Client: The target is a chemoreceptor zinc-binding domain-containing protein from Gammaproteobacteria: MSSIANTIYQAIVNHTHWKKHLHDIIKQGGNPDDFAIEQDQFDNWLKTNAKELSQYEHYSKVVELNRKLHYEAQKIIHLALSGKPTEAKALIEYGSDFEHLSQNLVQNIIAWHDIVIGKKQQQG

The starting nanobody, numbered sequentially along its chain, is: EVQLVESGGGLVQAGGSLRLFCAASGFTVSDYAMAWLRQAPGKRREWVALIPEDGDAHYAKSVKDRFTISRDNAKNTVSLQMNSLKPEDTAIYFCAKLTVGFSSFKLSWGQGTQVTVSS

Consultant: Every structure and effect on binding discussed here is predicted by computer rather than measured.

Client: How does the first design fare, with K106H in the binder's CDR3?

Consultant: It ranks far higher than the start and becomes the current lead. Lys106 only rests against the target's Glu38, whereas His106 lies against both Glu38 and Gln39 and hydrogen-bonds to the Glu38 backbone. A closer fit to this target loop probably explains the gain. The backbone of binder Gly101 also picks up a hydrogen bond to target Trp18.

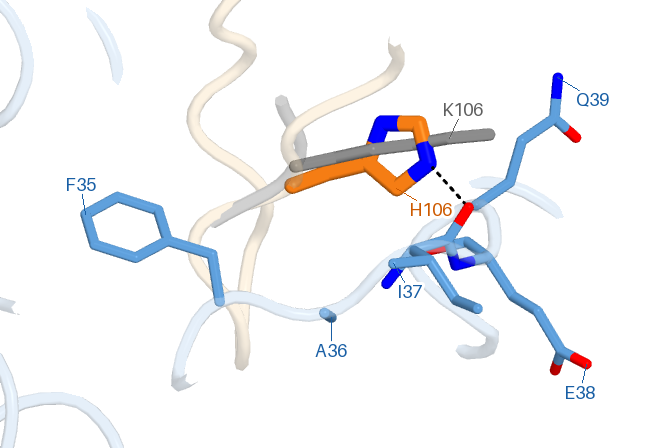
K106H is shown with the old side chain in gray, the new one in orange, and target residues Phe35 through Gln39 in blue. These views use one predicted model apiece and draw its polar contacts as dashes; the description keeps to bonds found in a majority of the models.

Client: What about G101K, in the same loop?

Consultant: That is expected to hurt badly. The bond to target Trp18 disappears, and the lysine meets the target's Asp40 and Asp43 but also sits near its positive Lys47. Binder Ser103 loses its hydrogen bonds to Asp40 too. Crowding and repulsion may outweigh any attraction to the aspartates.

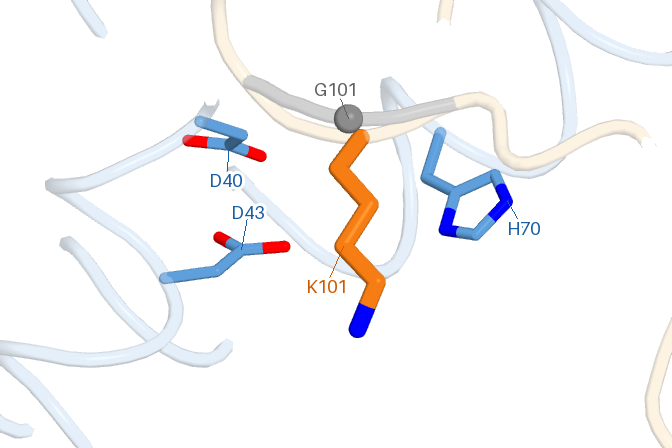
G101K appears beside target Asp40, Asp43 and His70.

Client: And H58G, in CDR2?

Consultant: It ranks about the same, so the current lead stays. His58 touches and hydrogen-bonds to target Ser82, which glycine hardly reaches. That contact seems dispensable.

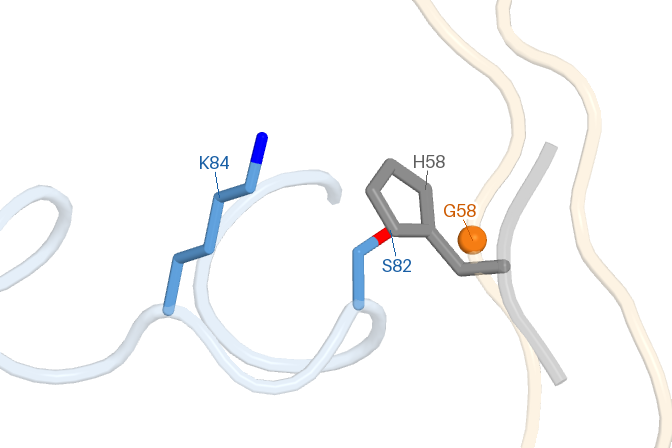
H58G is drawn with target Ser82 and Lys84.

Client: What does V100P do in CDR3?

Consultant: The ranking is essentially unchanged, and valine stays. Proline keeps valine's contacts with target His70 and Gln74 but loses Ala73, which binder Phe105 picks up. Other contacts come and go, including the loss of the Gly101 bond to target Trp18, and these shifts may roughly cancel.

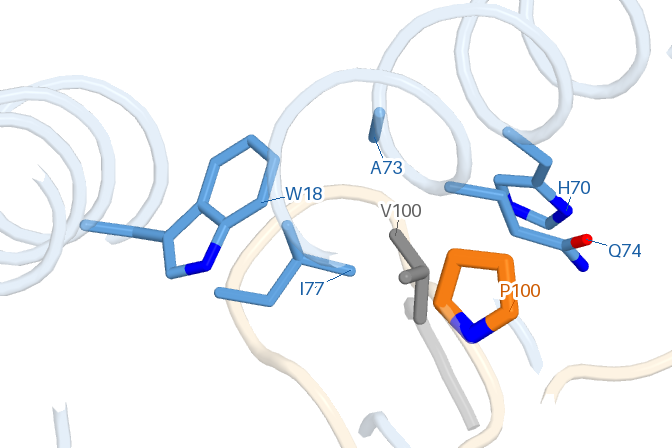
V100P sits among target Trp18, His70, Ala73, Gln74 and Ile77.

Client: How about F102T, further along CDR3?

Consultant: It is computed to be unfavorable. The phenylalanine ring occupies a largely hydrophobic pocket that includes target Ala11, His15, Phe42, Leu105 and Ile109. Threonine hydrogen-bonds to target Asp43, Asn66 and His70, but no longer reaches Ala11, His15, Leu105 or Ile109. The polar bonds apparently cannot replace a buried ring.

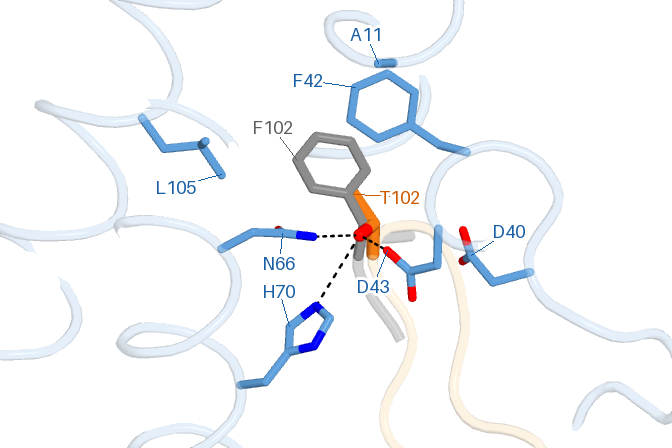
F102T is shown with target residues including Phe42, Asp43, Asn66, His70 and Leu105.

Client: What happens with E53R/H106R, spanning CDR2 and CDR3?

Consultant: This design ranks higher and takes over as the current lead. Arg106 extends along target Ala36 through Gln39, bonding to the Ile37 backbone where histidine uses that of Glu38. Arg53, like the glutamate, only grazes target Gln74 and His78, and also brushes Tyr71. The contacts point toward position 106, but the pair shares the credit.

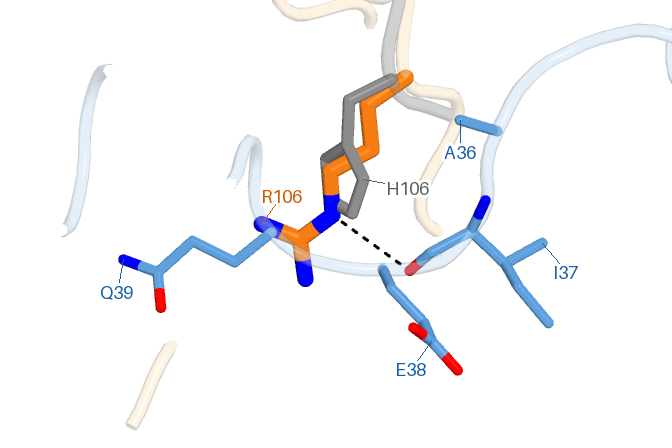
H106R lies alongside target Ala36, Ile37, Glu38 and Gln39.

Client: And G101H/F105L, both in CDR3?

Consultant: It ranks far lower, and the model cannot place the binder reliably, so the new contacts are unknown. In the current lead, Gly101 bonds to target Trp18, and Phe105 nestles among target Trp18, His21, Leu22, Phe35 and Ile77. Added bulk at 101, the missing ring at 105, or both could be responsible.

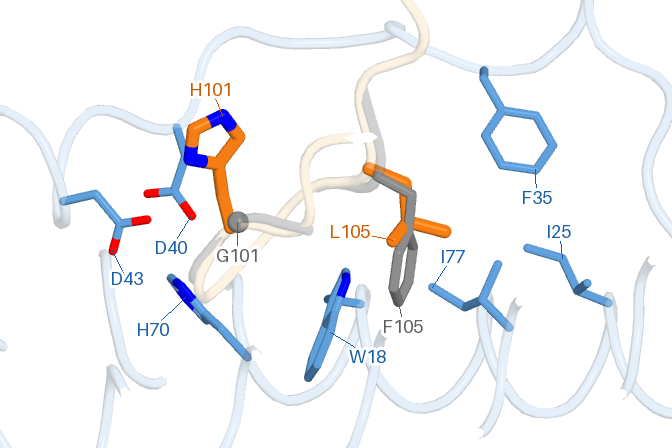
G101H/F105L is drawn with target residues including Trp18, Phe35, Asp40, His70 and Ile77.

Client: What is the effect of P52A, in CDR2?

Consultant: It is expected to help, and it joins the current lead. Both proline and alanine lean on target His78, so the local contact does not explain the gain. Elsewhere, binder Asp56 forms a salt bridge with target Lys84, and the backbones of Phe102 and Ser104 bond to target His15 and Trp18, respectively. Removing proline's rigid ring may let the binder settle differently.

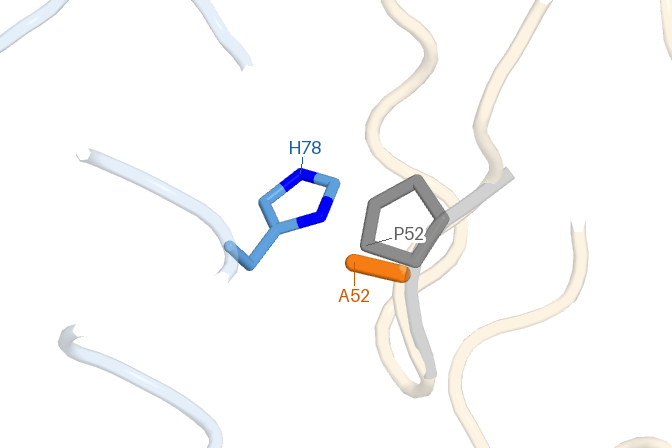
P52A is shown next to target His78.

Client: How does H58T/R106K compare?

Consultant: It is computed to be strongly unfavorable. In CDR2, threonine still touches and hydrogen-bonds to target Ser82. In CDR3, lysine keeps only Gln39 of the target stretch that arginine covers, and Gly101 loses its bond to target Trp18. Position 106 looks the likelier cause, though this design alone cannot separate the two.

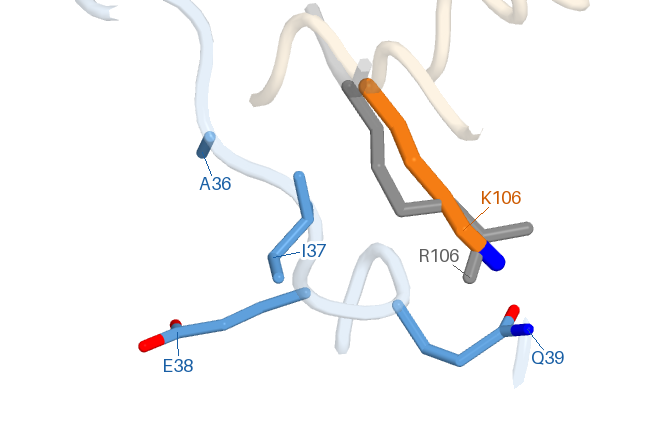
R106K appears with target Ala36 through Gln39.

Client: What about S103L, in CDR3?

Consultant: That ranks far lower. Serine hydrogen-bonds to target Asp40 through both backbone and side chain. Leucine keeps the backbone bond and the contact with target Asn14, and adds one with Phe42, but it has no hydroxyl for the aspartate. Its neighbors also lose their backbone bonds to target His15 and Trp18. The spot seems to suit a small polar residue.

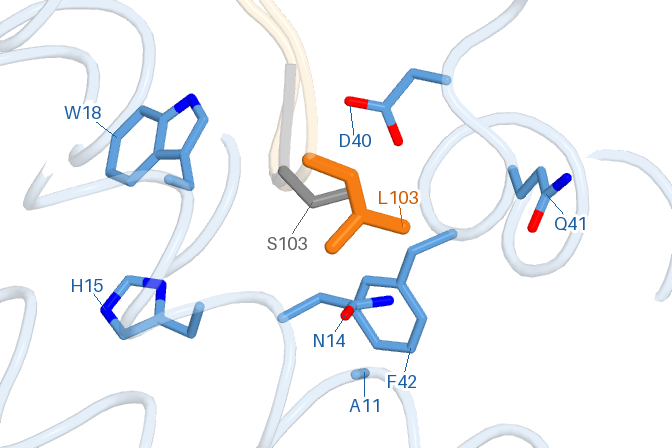
S103L is surrounded by target residues including Asn14, His15, Trp18, Asp40 and Phe42.

Client: And R106K by itself?

Consultant: It is expected to hurt a great deal, even without H58T. Arginine lies along target Ala36 through Gln39, while lysine merely skims Ile37 and Glu38, and binder Leu107 loses its backbone pairing with Ala36. Both side chains are positive, so shape and hydrogen bonding probably matter more than charge. That also fits histidine, another side chain with a flat polar end, outranking lysine.

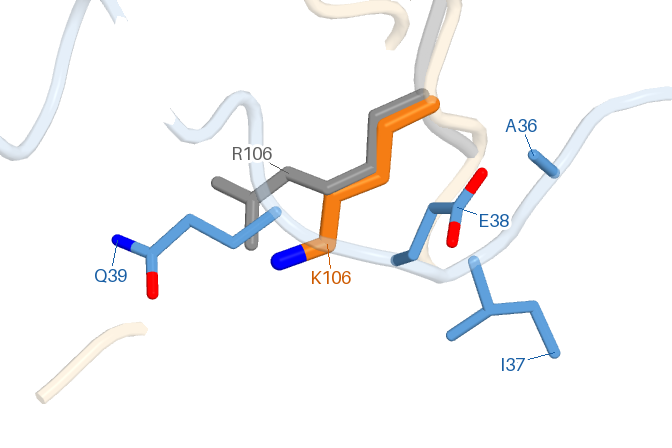
R106K is drawn against target Ala36, Ile37, Glu38 and Gln39.

Client: What comes of R53Y/F105Y, in CDR2 and CDR3?

Consultant: The pair ranks much lower. Tyr53 stays on target Tyr71 and reaches Lys75, but gives up arginine's hydrogen bond to Gln74. Tyr105 keeps the ring's contacts and adds hydrogen bonds to target Trp18, while Phe102 and Ser104 lose their backbone bonds to target His15 and Trp18. A hydroxyl in this greasy pocket may unsettle CDR3, but either mutation could be at fault.

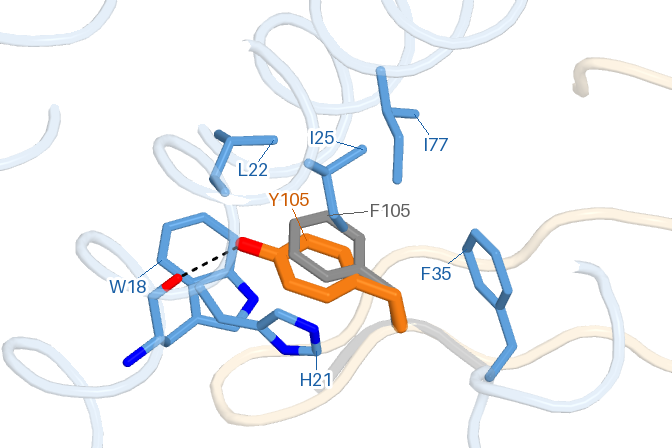
F105Y sits among target Trp18, His21, Leu22, Ile25, Phe35 and Ile77.

Client: How about L107Y, near the end of CDR3?

Consultant: It is computed to be very unfavorable. Leucine rests on target Pro32 and Phe35 and pairs its backbone with Ala36. Tyrosine retains only Phe35 and reaches target Leu81. Binder Leu50 loses its own contact with Leu81, and framework Trp47 loses target Gly30 and Phe35, which suggests that the larger ring displaces its neighbors.

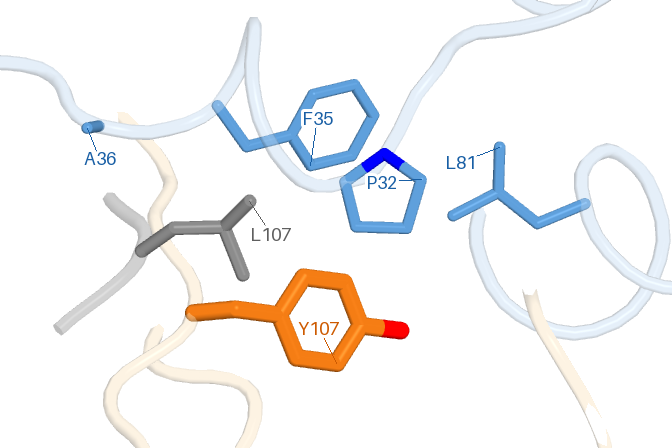
L107Y is shown with target Pro32, Phe35, Ala36 and Leu81.

Client: And the CDR3 pair L98N/S103Q?

Consultant: It ranks far lower, with no dependable model of the complex. The pair replaces a hydrophobic residue on target Phe35 with a polar one, and lengthens the small side chain that bonds to target Asp40. Either could be costly, but there are no trustworthy new contacts to judge by.

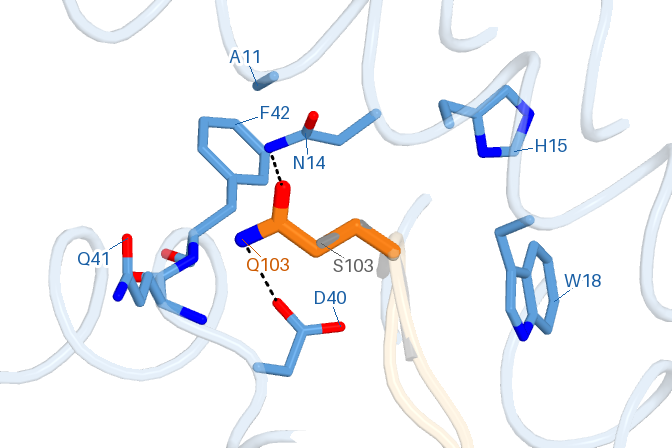
S103Q appears near target Asn14, His15, Trp18, Asp40 and Phe42.

Client: What does H58G/S104L do, in CDR2 and CDR3?

Consultant: It is computed to be favorable, and both mutations enter the current lead. Ser104's hydrogen bonds to target Trp18 and Asp40 give way to a leucine lying across Ala36, Glu38 and Asp40, perhaps covering the nonpolar parts of that acidic loop. Gly58 largely lets go of target Ser82, while binder Asp56 gains hydrogen bonds to target His78. Since H58G alone is neutral, S104L is the likelier contributor, though that comparison comes from an earlier lead.

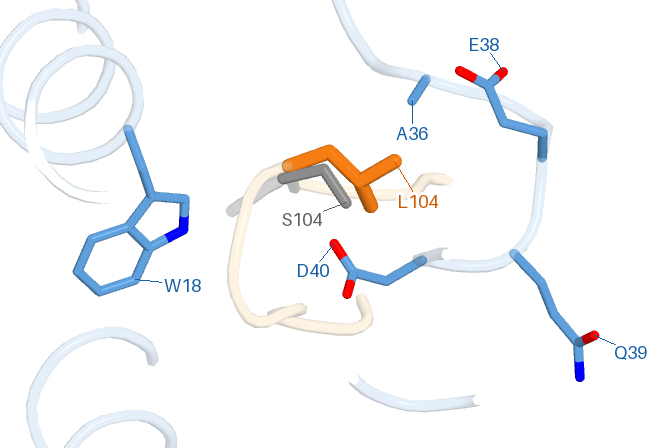
S104L is drawn with target Trp18, Ala36, Glu38, Gln39 and Asp40.

Client: How does S103A/F105R fare in CDR3?

Consultant: It is expected to hurt severely, and the binder's placement becomes uncertain. Alanine lacks the hydroxyl that bonds to target Asp40, and arginine would bring a charge where Phe105 meets target Trp18, Leu22, Ile25, Phe35 and Ile77. Both are plausible penalties, inferred from the old contacts only.

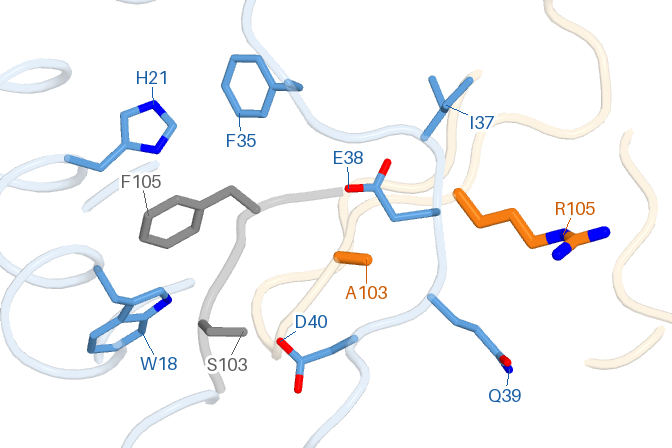
S103A/F105R is overlaid on the earlier design's pose, with target residues including Trp18, His21, Phe35 and Asp40.

Client: What about Y32S/V100Q, in CDR1 and CDR3?

Consultant: That design ranks far lower. Tyr32 only brushes target Gln74, and serine makes no lasting contact. Gln100 stays on target His70 and Ala73, but loses valine's contacts with Trp18 and Gln74 and its backbone bond to His70. A compact nonpolar residue may fit better here, consistent with proline being tolerated. Tyr32 could also matter by supporting the binder's own loops.

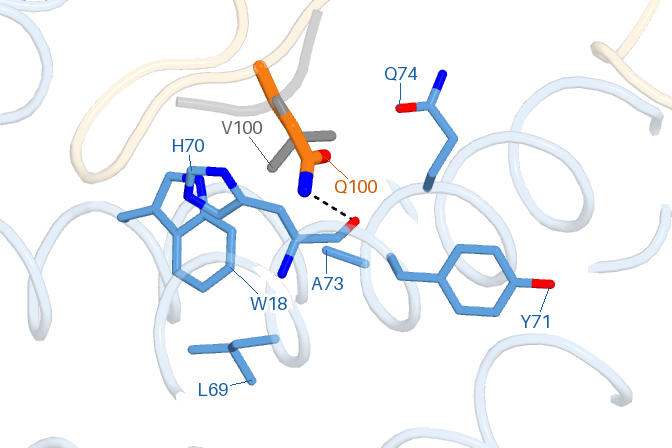
V100Q is shown with target residues including Trp18, His70, Ala73 and Gln74.

Client: Which design is best overall?

Consultant: The one carrying P52A/E53R/H58G/S104L/K106R relative to the start. It ranks far higher than the starting nanobody, and its interface is predicted with confidence. Its sequence is: EVQLVESGGGLVQAGGSLRLFCAASGFTVSDYAMAWLRQAPGKRREWVALIARDGDAGYAKSVKDRFTISRDNAKNTVSLQMNSLKPEDTAIYFCAKLTVGFSLFRLSWGQGTQVTVSS

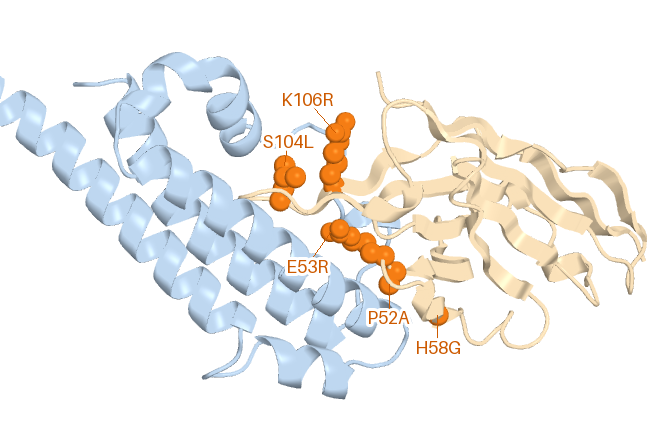
The whole final complex shows the target in pale blue and the binder in pale orange, with side chains that differ from the start as orange spheres.

Client: So what does this target want from a binder?

Consultant: The predictions favor an interface carried by CDR3, with Phe102 in the pocket around target Phe42, Leu105 and Ile109, and Phe105 in the one around target Trp18, Phe35 and Ile77. Near these anchors they favor a compact nonpolar residue at 100, glycine at 101, and serine at 103 to bond with target Asp40. Along the target's loop from Ala36 to Asp40, they prefer arginine or histidine at 106 and probably leucine at 104.

Binder Leu98, Leu107, Trp47 and Leu50 together cover the hydrophobic patch around target Pro32, Phe35 and Leu81. In CDR2, alanine is preferred to proline at 52, Asp56 pairs with target His78 and Lys84, and position 58 can do without a side chain.

The predictions disfavor lysine at 101 or 106, a small polar replacement for Phe102, and extra bulk at 103 or 107. Every design that replaces Phe105 also ranks far lower, though each carries a second mutation. Added hydrogen bonds are not expected to make up for lost packing at the anchors.